# Designing a minibinder against the acid stress chaperone HdeA

Target, HdeA from Alphaproteobacteria: MPMRNSLFVLLSLVMAAGAASAEEASVDLAGIGGRTCAYWLSSRDHRQEGTVWIYGFWSGLNYVAVSSQQDQSKANDATMIAAVEAACKGKPSRILATAAWSAYIDSSGK

Starting binder: SERLRRAAFSGFRDALELQFENLKRKLKKSGKLDEEFEDELDFIEEIMDELFDSNPGDEEQIEKALRMFRFFFQKLLRRAQ

Co-folded model of the target and the binder:
Amino acid sequence: MPMRNSLFVLLSLVMAAGAASAEEASVDLAGIGGRTCAYWLSSRDHRQEGTVWIYGFWSGLNYVAVSSQQDQSKANDATMIAAVEAACKGKPSRILATAAWSAYIDSSGK
Amino acid sequence: SERLRRAAFSGFRDALELQFENLKRKLKKSGKLDEEFEDELDFIEEIMDELFDSNPGDEEQIEKALRMFRFFFQKLLRRAQ
């Protein structure tokens, strides 16, 4: 029963662990960004589509960073994809967008 | 290919929507959004979604959506100040 808000409920239930913000989970992502990391890594076609999605996603985050005069991620393409893949392999049930967001934040600090 | 271009564009749009929603939600929790402005933002978000959902290769539509996003995102940032 994947209600639009079922992802938000799961993240809220992890509240005792201090896990990911429910705010990041509240955006309804219909495309591959809303699928699991396992889905992204499950086939060549899914990997290709998700990898291109990640490029767009990080480009959008950098666009927002410029628009708000904040630091951008300076990771190159290979480093970016490797970081998201590592985050995904550590927790394959994770939503791809969440893994990509986490990797971006880690790369854009300082 | 058109499929891969749509995926890249979808990723870009999702990032913008995520950050827009995060900032709006932060301001709502801090009491800096009134209901009328929140309704205005919801209407504009619907229009931006329509523009982004049209043809990903339509450079004019993409530019229009980005101008709207930039204008309203900066408006939110100013309210946070």

All structures, and every gain, loss or lack of change described here, are computational predictions rather than measurements.

1. The binder mutant p.Ala8Trp + p.Leu18Phe made no real difference in the calculation. Where Ala8 had only grazed the target, tryptophan lay across its Val52, Tyr55, Gly56 and Ser59. However, the binder shifted, and Phe18 gave up the leucine's contacts with the target's Val27, Phe57 and Trp101, so gain and loss may have cancelled. The starting design remained the parent, the best design so far.

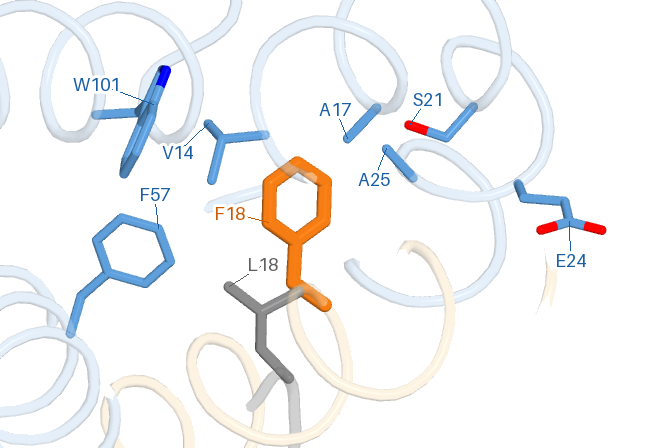
The p.Leu18Phe site with target Ala25, Phe57 and Trp101, showing the old side chain in gray, the new one in orange and target residues in blue. Dashes in these pictures mark polar contacts in a single prediction; only those that persist from model to model count as bonds in the text.

2. The calculation disfavored p.Leu4Met + p.Ala8Val. Met4 kept the leucine's contact with target Gln48 and reached target Val52, which the binder's Val8 and Ala7 now also met. These added contacts do not explain the decline, although β-branched valine is a poorer helix former than alanine.

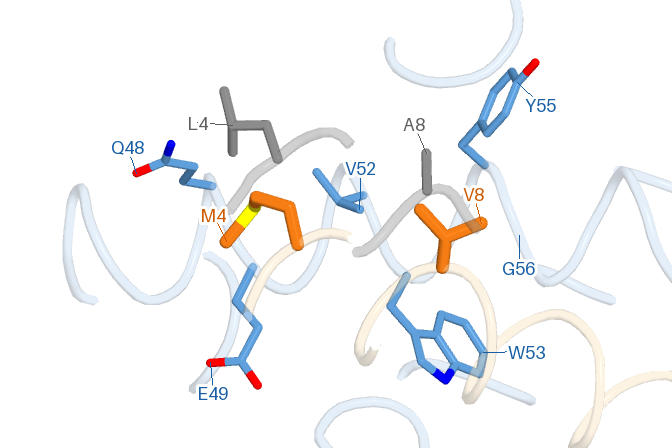
The p.Leu4Met + p.Ala8Val sites with target Gln48, Val52 and Trp53.

3. The mutant p.Phe12Ser + p.Leu18Tyr was strongly disfavored and could not be placed reliably on the target. In the parent, Phe12 had covered the target's Gly56, Ser59, Gly60 and Tyr63, where the glycines leave room for a ring. Serine could hardly fill that space, while tyrosine brought a hydroxyl to Leu18's hydrophobic site. Either could have been responsible.

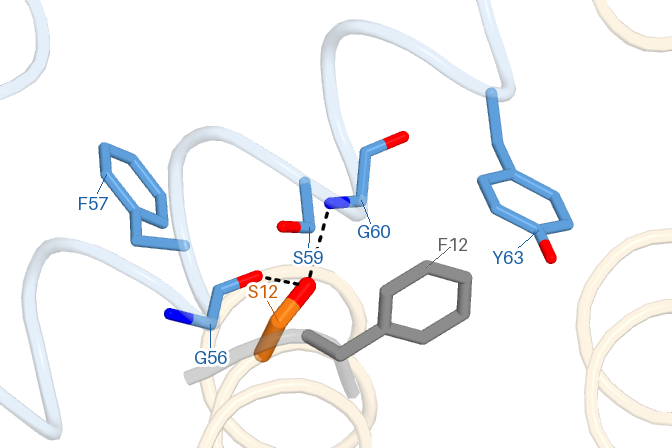
The p.Phe12Ser site with target Gly56, Ser59, Gly60 and Tyr63.

4. With p.Leu18Arg + p.Arg25Asn, the result was strongly disfavored, and no dependable complex emerged. Leu18 had sat among the target's Val27, Phe57 and Trp101, probably a poor place for a charge. Arg25 had touched target Glu23 and hydrogen-bonded to target Ser26, a reach the shorter asparagine might lack.

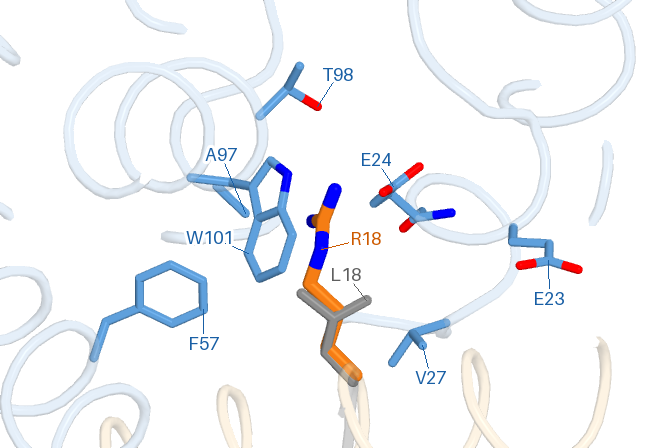
The p.Leu18Arg mutation overlaid on the parent's pose, with target Val27, Phe57 and Trp101.

5. The pair p.Lys26Ile + p.Arg70Lys was neutral, and the parent stayed. Lys26 had brushed target Glu23, whereas isoleucine met Leu13 and Val14 in the target's hydrophobic N-terminal stretch, with no net benefit. Lys70, like the arginine, only skimmed target Tyr63 and Ser67.

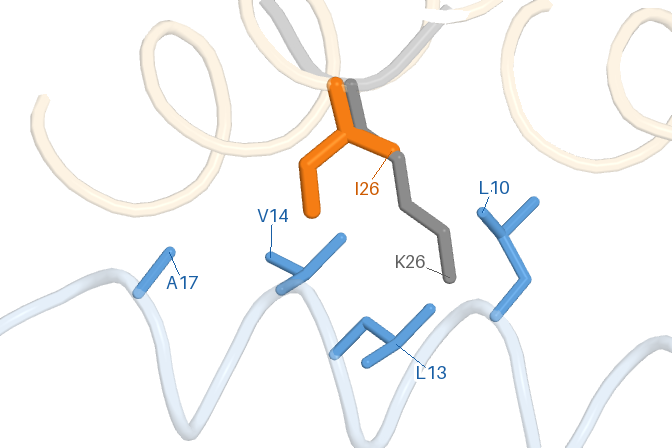
The p.Lys26Ile site beside target Leu13 and Val14, with the old binder overlaid on the new pose.

6. The calculation favored p.Leu18Phe + p.Phe52Tyr, which became the parent. This time Phe18 retained the target's Val27, Phe57 and Trp101 and added Ala25, plausibly a good fit of a ring among aromatics. The binder shifted, and its third helix traded some packing at target Tyr63 and Val64 for contacts with Ser67 and a hydrogen bond to Tyr63. Binder residue 52 had no lasting target contact before or after, though an indirect contribution remained possible.

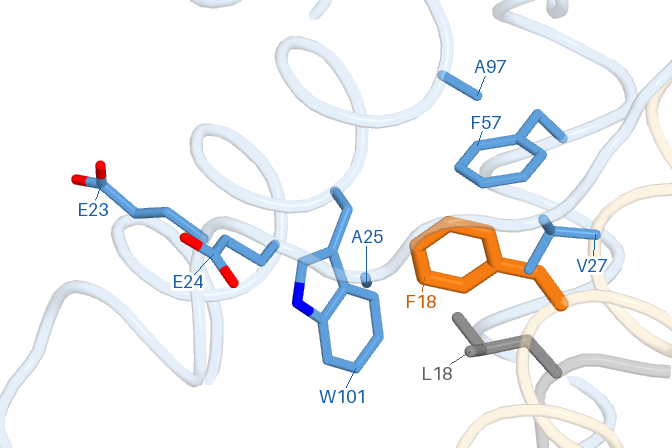
The p.Leu18Phe site with target Ala25, Val27, Phe57 and Trp101.

7. The mutant p.Leu4Ile + p.Gln19His was heavily disfavored. Ile4 kept target Val52 but lost Gln48, and His19 had the same target neighbors as the glutamine: Leu61, Val64 and Trp101. Such small changes in contact do not account for the drop. A rigid imidazole may have fitted less well than a flexible side chain.

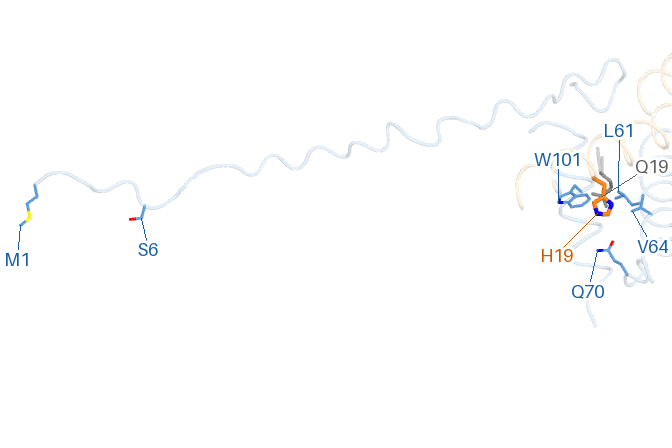
The p.Gln19His site with target Leu61, Val64 and Trp101.

8. Combining p.Ala15Glu + p.Phe18Gln + p.Lys26Phe + p.Ser30Asn was strongly disfavored, leaving no credible placement. Ala15 had nestled against the target's Phe57, Gly60 and Leu61, so glutamate there and glutamine in place of Phe18 both put polar groups into the hydrophobic center. They seem likelier causes than the changes at Lys26, which had touched target Leu13, or Ser30, which had no steady partner.

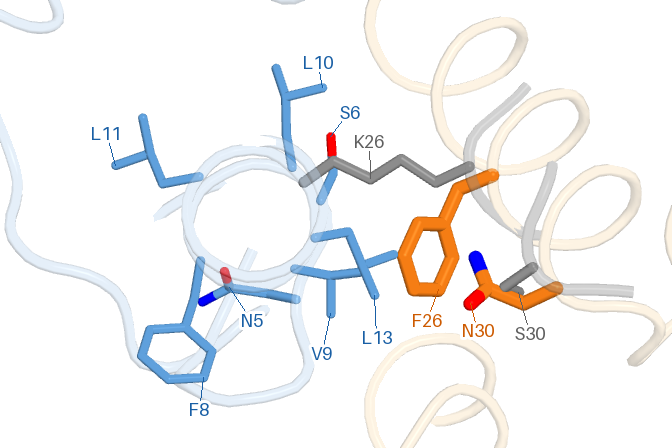
The p.Lys26Phe + p.Ser30Asn mutations overlaid on the parent's pose, with target Val9, Leu10 and Leu13.

9. The calculation strongly disfavored p.Ala8Val + p.Lys26Glu + p.Arg70Asn + p.Phe73Leu. Val8 met target Val52, but Glu26 lost target Leu13, and Asn70 exchanged packing against target Tyr63 and Ser67 for a hydrogen bond to Ser67. Leu73 only grazed target Val64, where the phenylalanine had rested. The binder moved and Phe18 left target Val27, suggesting a general loosening.

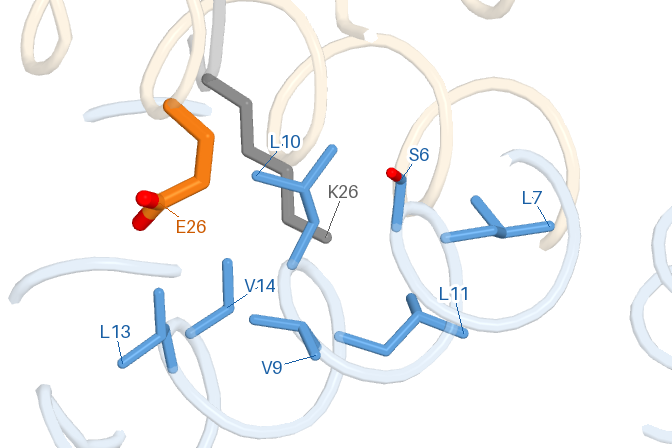
The p.Lys26Glu site with target Leu10, Leu13 and Val14.

10. The pair p.Ala8Trp + p.Glu17Lys was favored and was carried forward. Replacing the marginal contact of alanine, Trp8 again spread over target Val52, Tyr55, Gly56 and Ser59, this time without dislodging Phe18. Glu17 had only brushed target Val27, whereas lysine lay against it and hydrogen-bonded to the backbone of target Asp28, whose charge may also suit lysine better. Together the changes outweighed the loss of binder Arg3's salt bridge to target Glu49.

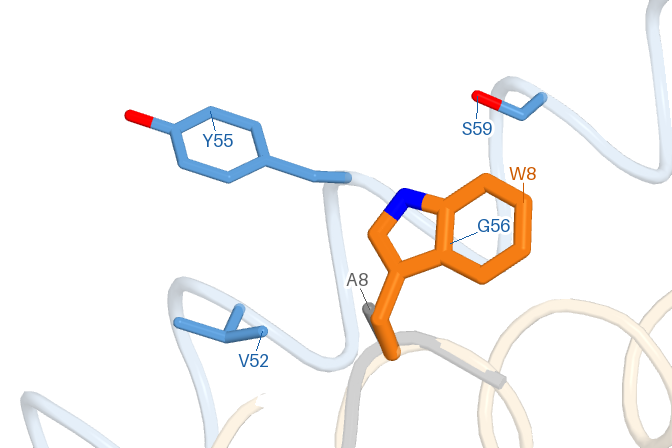
The p.Ala8Trp site with target Val52, Tyr55, Gly56 and Ser59.

11. The mutant p.Ala15Met + p.Phe18Trp was disfavored. Met15 kept the alanine's neighbors and added target Trp101, while Trp18 gained target Leu29 and Ala97 but lost Ala25. The binder shifted, so enlarging two residues that both face target Phe57 may have overfilled the site.

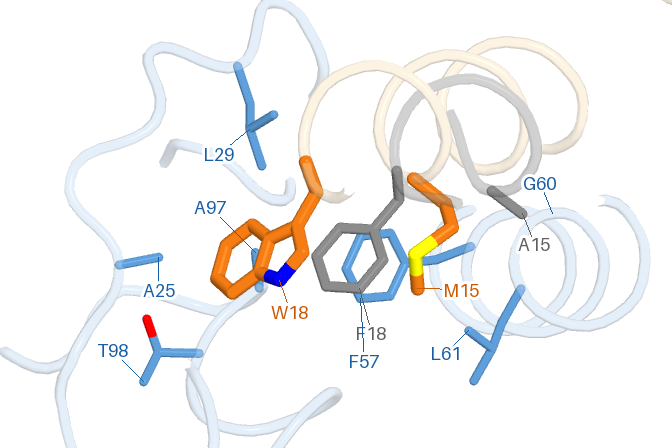
The p.Ala15Met + p.Phe18Trp sites with target Leu29, Phe57, Gly60 and Leu61.

12. The set p.Leu4Phe + p.Arg67Glu + p.Phe69Ile + p.Gln81Ile was heavily disfavored. Phe4 added target Val52 to Gln48, and the previously free position 81 found target Leu10. Binder positions 67 and 69 lost their faint contacts with target Tyr63 and Val64, and Phe18 left target Ala25 as the binder moved. No single change clearly explained so large a decline.

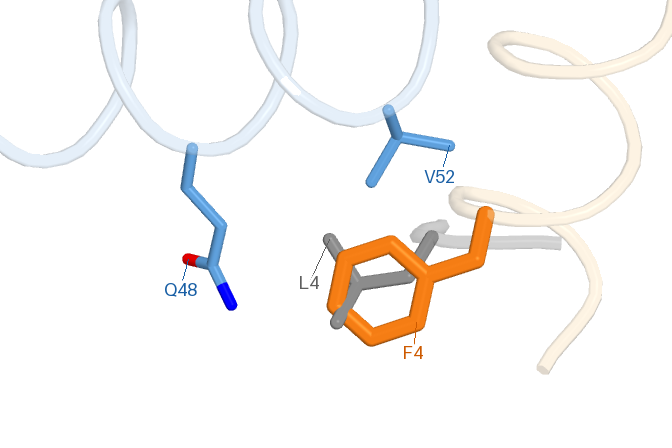
The p.Leu4Phe site with target Gln48 and Val52.

13. The calculation favored p.Asn22Leu + p.Phe69Tyr + p.Phe73Tyr + p.Gln74Asn, making it the new parent. Asn22 had touched target Glu24, whereas leucine settled against target Ala25 and Trp101, extending the hydrophobic patch beside Phe18. Asn74 kept the glutamine's hydrogen bond to the backbone of target Ser67 and added one to Ser68. Both tyrosines met target Val64 much as the phenylalanines had, Tyr69 only lightly. Leu22 and Asn74 were plausible contributors, but neither was tested alone.

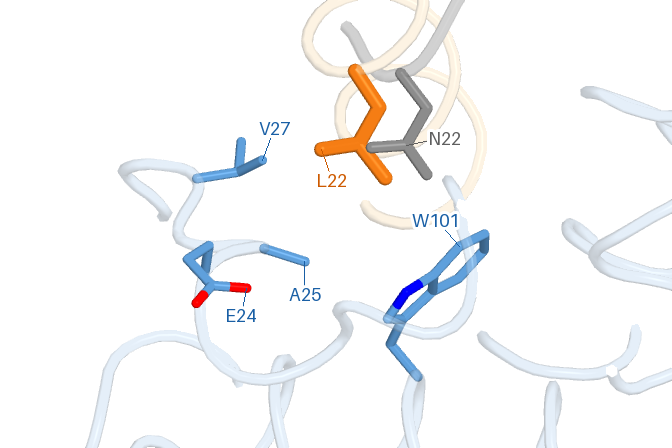
The p.Asn22Leu site with target Glu24, Ala25 and Trp101.

14. The mutant p.Arg3Leu + p.Leu66Glu was strongly disfavored. Leu3 could not replace the arginine's hydrogen bond to target Gln48, and binder residue 66 lost the one from its backbone to target Tyr63. Binder Leu16 also came away from target Gly60 and Val64, so the new charge may have disturbed the nearby hydrophobic packing.

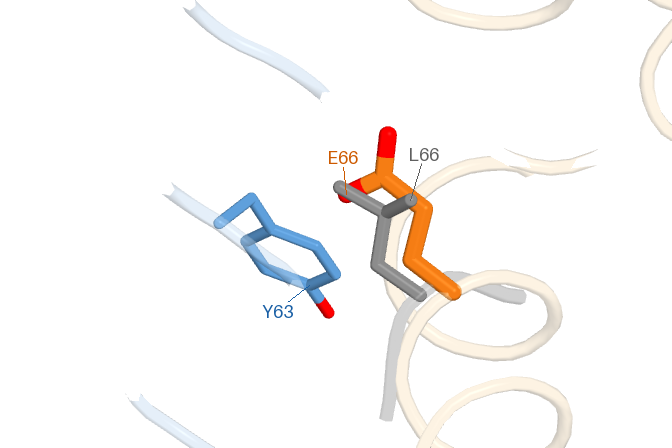
The p.Leu66Glu site with target Tyr63.

15. With p.Leu4Tyr + p.Lys26Arg + p.Arg67Tyr + p.Tyr69Asp, the calculation returned a strongly disfavored design. Tyr4 hydrogen-bonded to target Gln48, which binder Arg3 released, and reached target Glu49 and Val52. Arg26 newly skimmed the target's N-terminal stretch, while binder positions 67 and 69 lost their light contacts. Binder Leu16 again left target Gly60 and Val64, perhaps because aspartate had replaced a ring that supported the binder's fold.

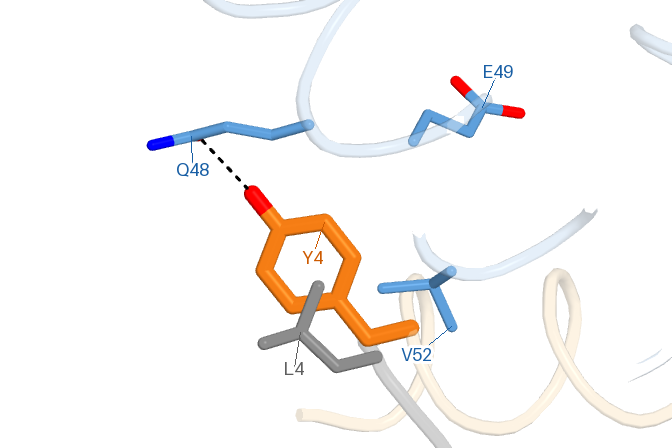
The p.Leu4Tyr site with target Gln48, Glu49 and Val52.

16. The combination p.Ala7Thr + p.Trp8Lys + p.Gln19Met + p.Arg70Glu was neutral and was not kept. Thr7 added target Glu49 and Trp53 to Val52, perhaps compensating for Lys8, which retained only Tyr55 from the tryptophan's footprint. Met19 kept target Leu61 and Val64 but lost Trp101, and Glu70 still met target Ser67 despite the reversed charge. Binder Arg3 and Leu4 both left target Gln48 with no net penalty.

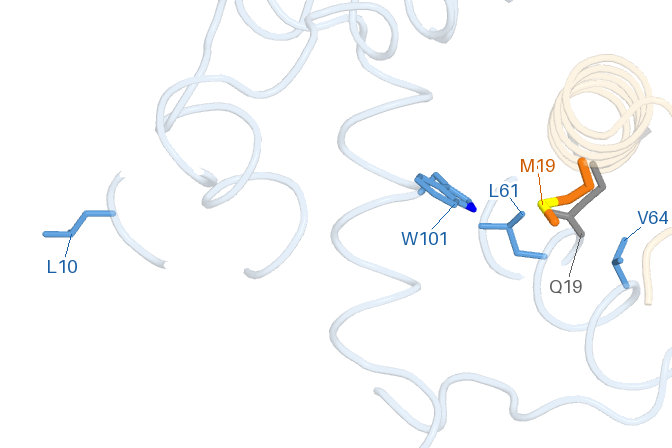
The p.Gln19Met site with target Leu61, Val64 and Trp101.

17. The calculation was indifferent to p.Arg70Lys + p.Gln81Arg, so the parent stood. Lysine lay against target Ser67 just as arginine had. Arg81 formed a new hydrogen bond to the backbone of target Ser68, but a bond from a probably mobile chain end may be worth little.

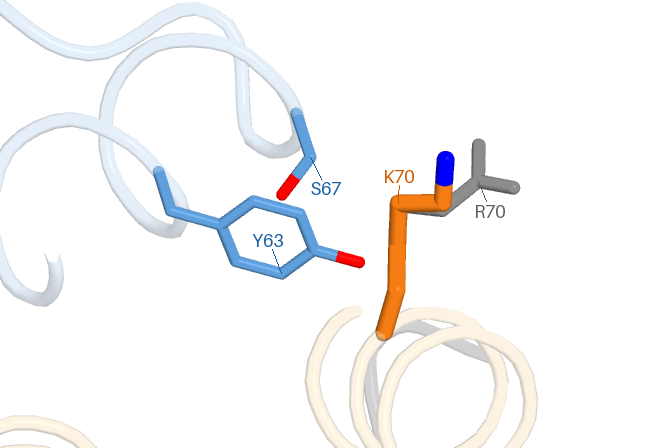
The p.Arg70Lys site with target Tyr63 and Ser67.

18. The pair p.Phe20Tyr + p.Arg25Lys left the prediction essentially unchanged and was not adopted. Neither ring at binder position 20 held a target contact. Lys25 only brushed target Ser26, suggesting that the arginine's hydrogen bond to that backbone was dispensable.

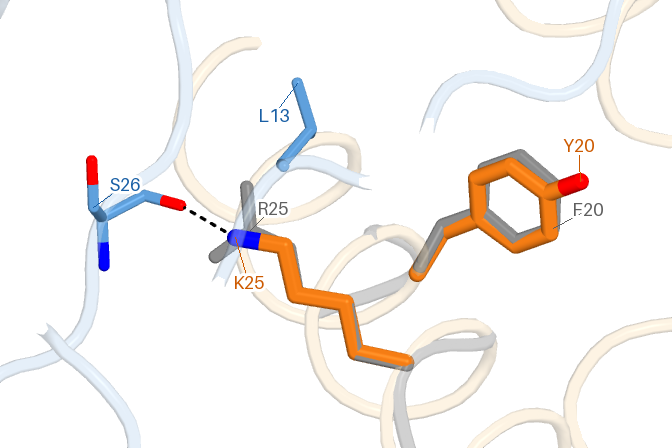
The p.Phe20Tyr + p.Arg25Lys sites with target Leu13 and Ser26, the old binder overlaid on the new pose.

The best design overall was mutant 13, which was strongly favored over the start and had a confidently predicted interface. It carried p.Ala8Trp + p.Glu17Lys + p.Leu18Phe + p.Asn22Leu + p.Phe52Tyr + p.Phe69Tyr + p.Phe73Tyr + p.Gln74Asn.

Final binder: SERLRRAWFSGFRDALKFQFELLKRKLKKSGKLDEEFEDELDFIEEIMDELYDSNPGDEEQIEKALRMYRFFYNKLLRRAQ

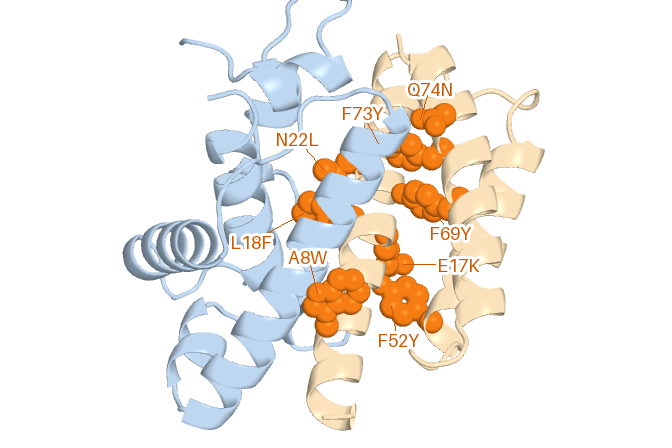
The whole final complex, with the target in pale blue, the binder in pale orange and side chains that differ from the start as orange spheres.

Although mutations were always tested in groups, the predictions favored a hydrophobic face on the binder's first helix, sized to fit the target. That meant Phe12 over target Gly56 and Gly60, a small Ala15 against target Phe57 and Leu61, Leu16 against target Val64, and Phe18 with Leu22 at the patch around target Ala25 and Trp101. Binder Gln19 lay against target Leu61 and Trp101, and Trp8 covered the surface near target Tyr55, though it was replaceable in one combination.

Around this center, the favored designs offered hydrogen-bonding side chains: binder Asp14 to target Trp53, Lys17 near target Val27 and Asp28, and Asn74 to target Ser67 and Ser68. They also kept an aromatic residue at binder position 73 against target Val64. Binder position 70 tolerated either charge.

The predictions argued against charged or polar residues at binder positions 15 and 18, enlarging both together, or shrinking Phe12. Mutants with acids at 66 or 69, valine at 8, histidine at 19 or any tested replacement of Leu4 were also disfavored. Extra contacts at the rim or with the target's N-terminal stretch did not by themselves signal a better design.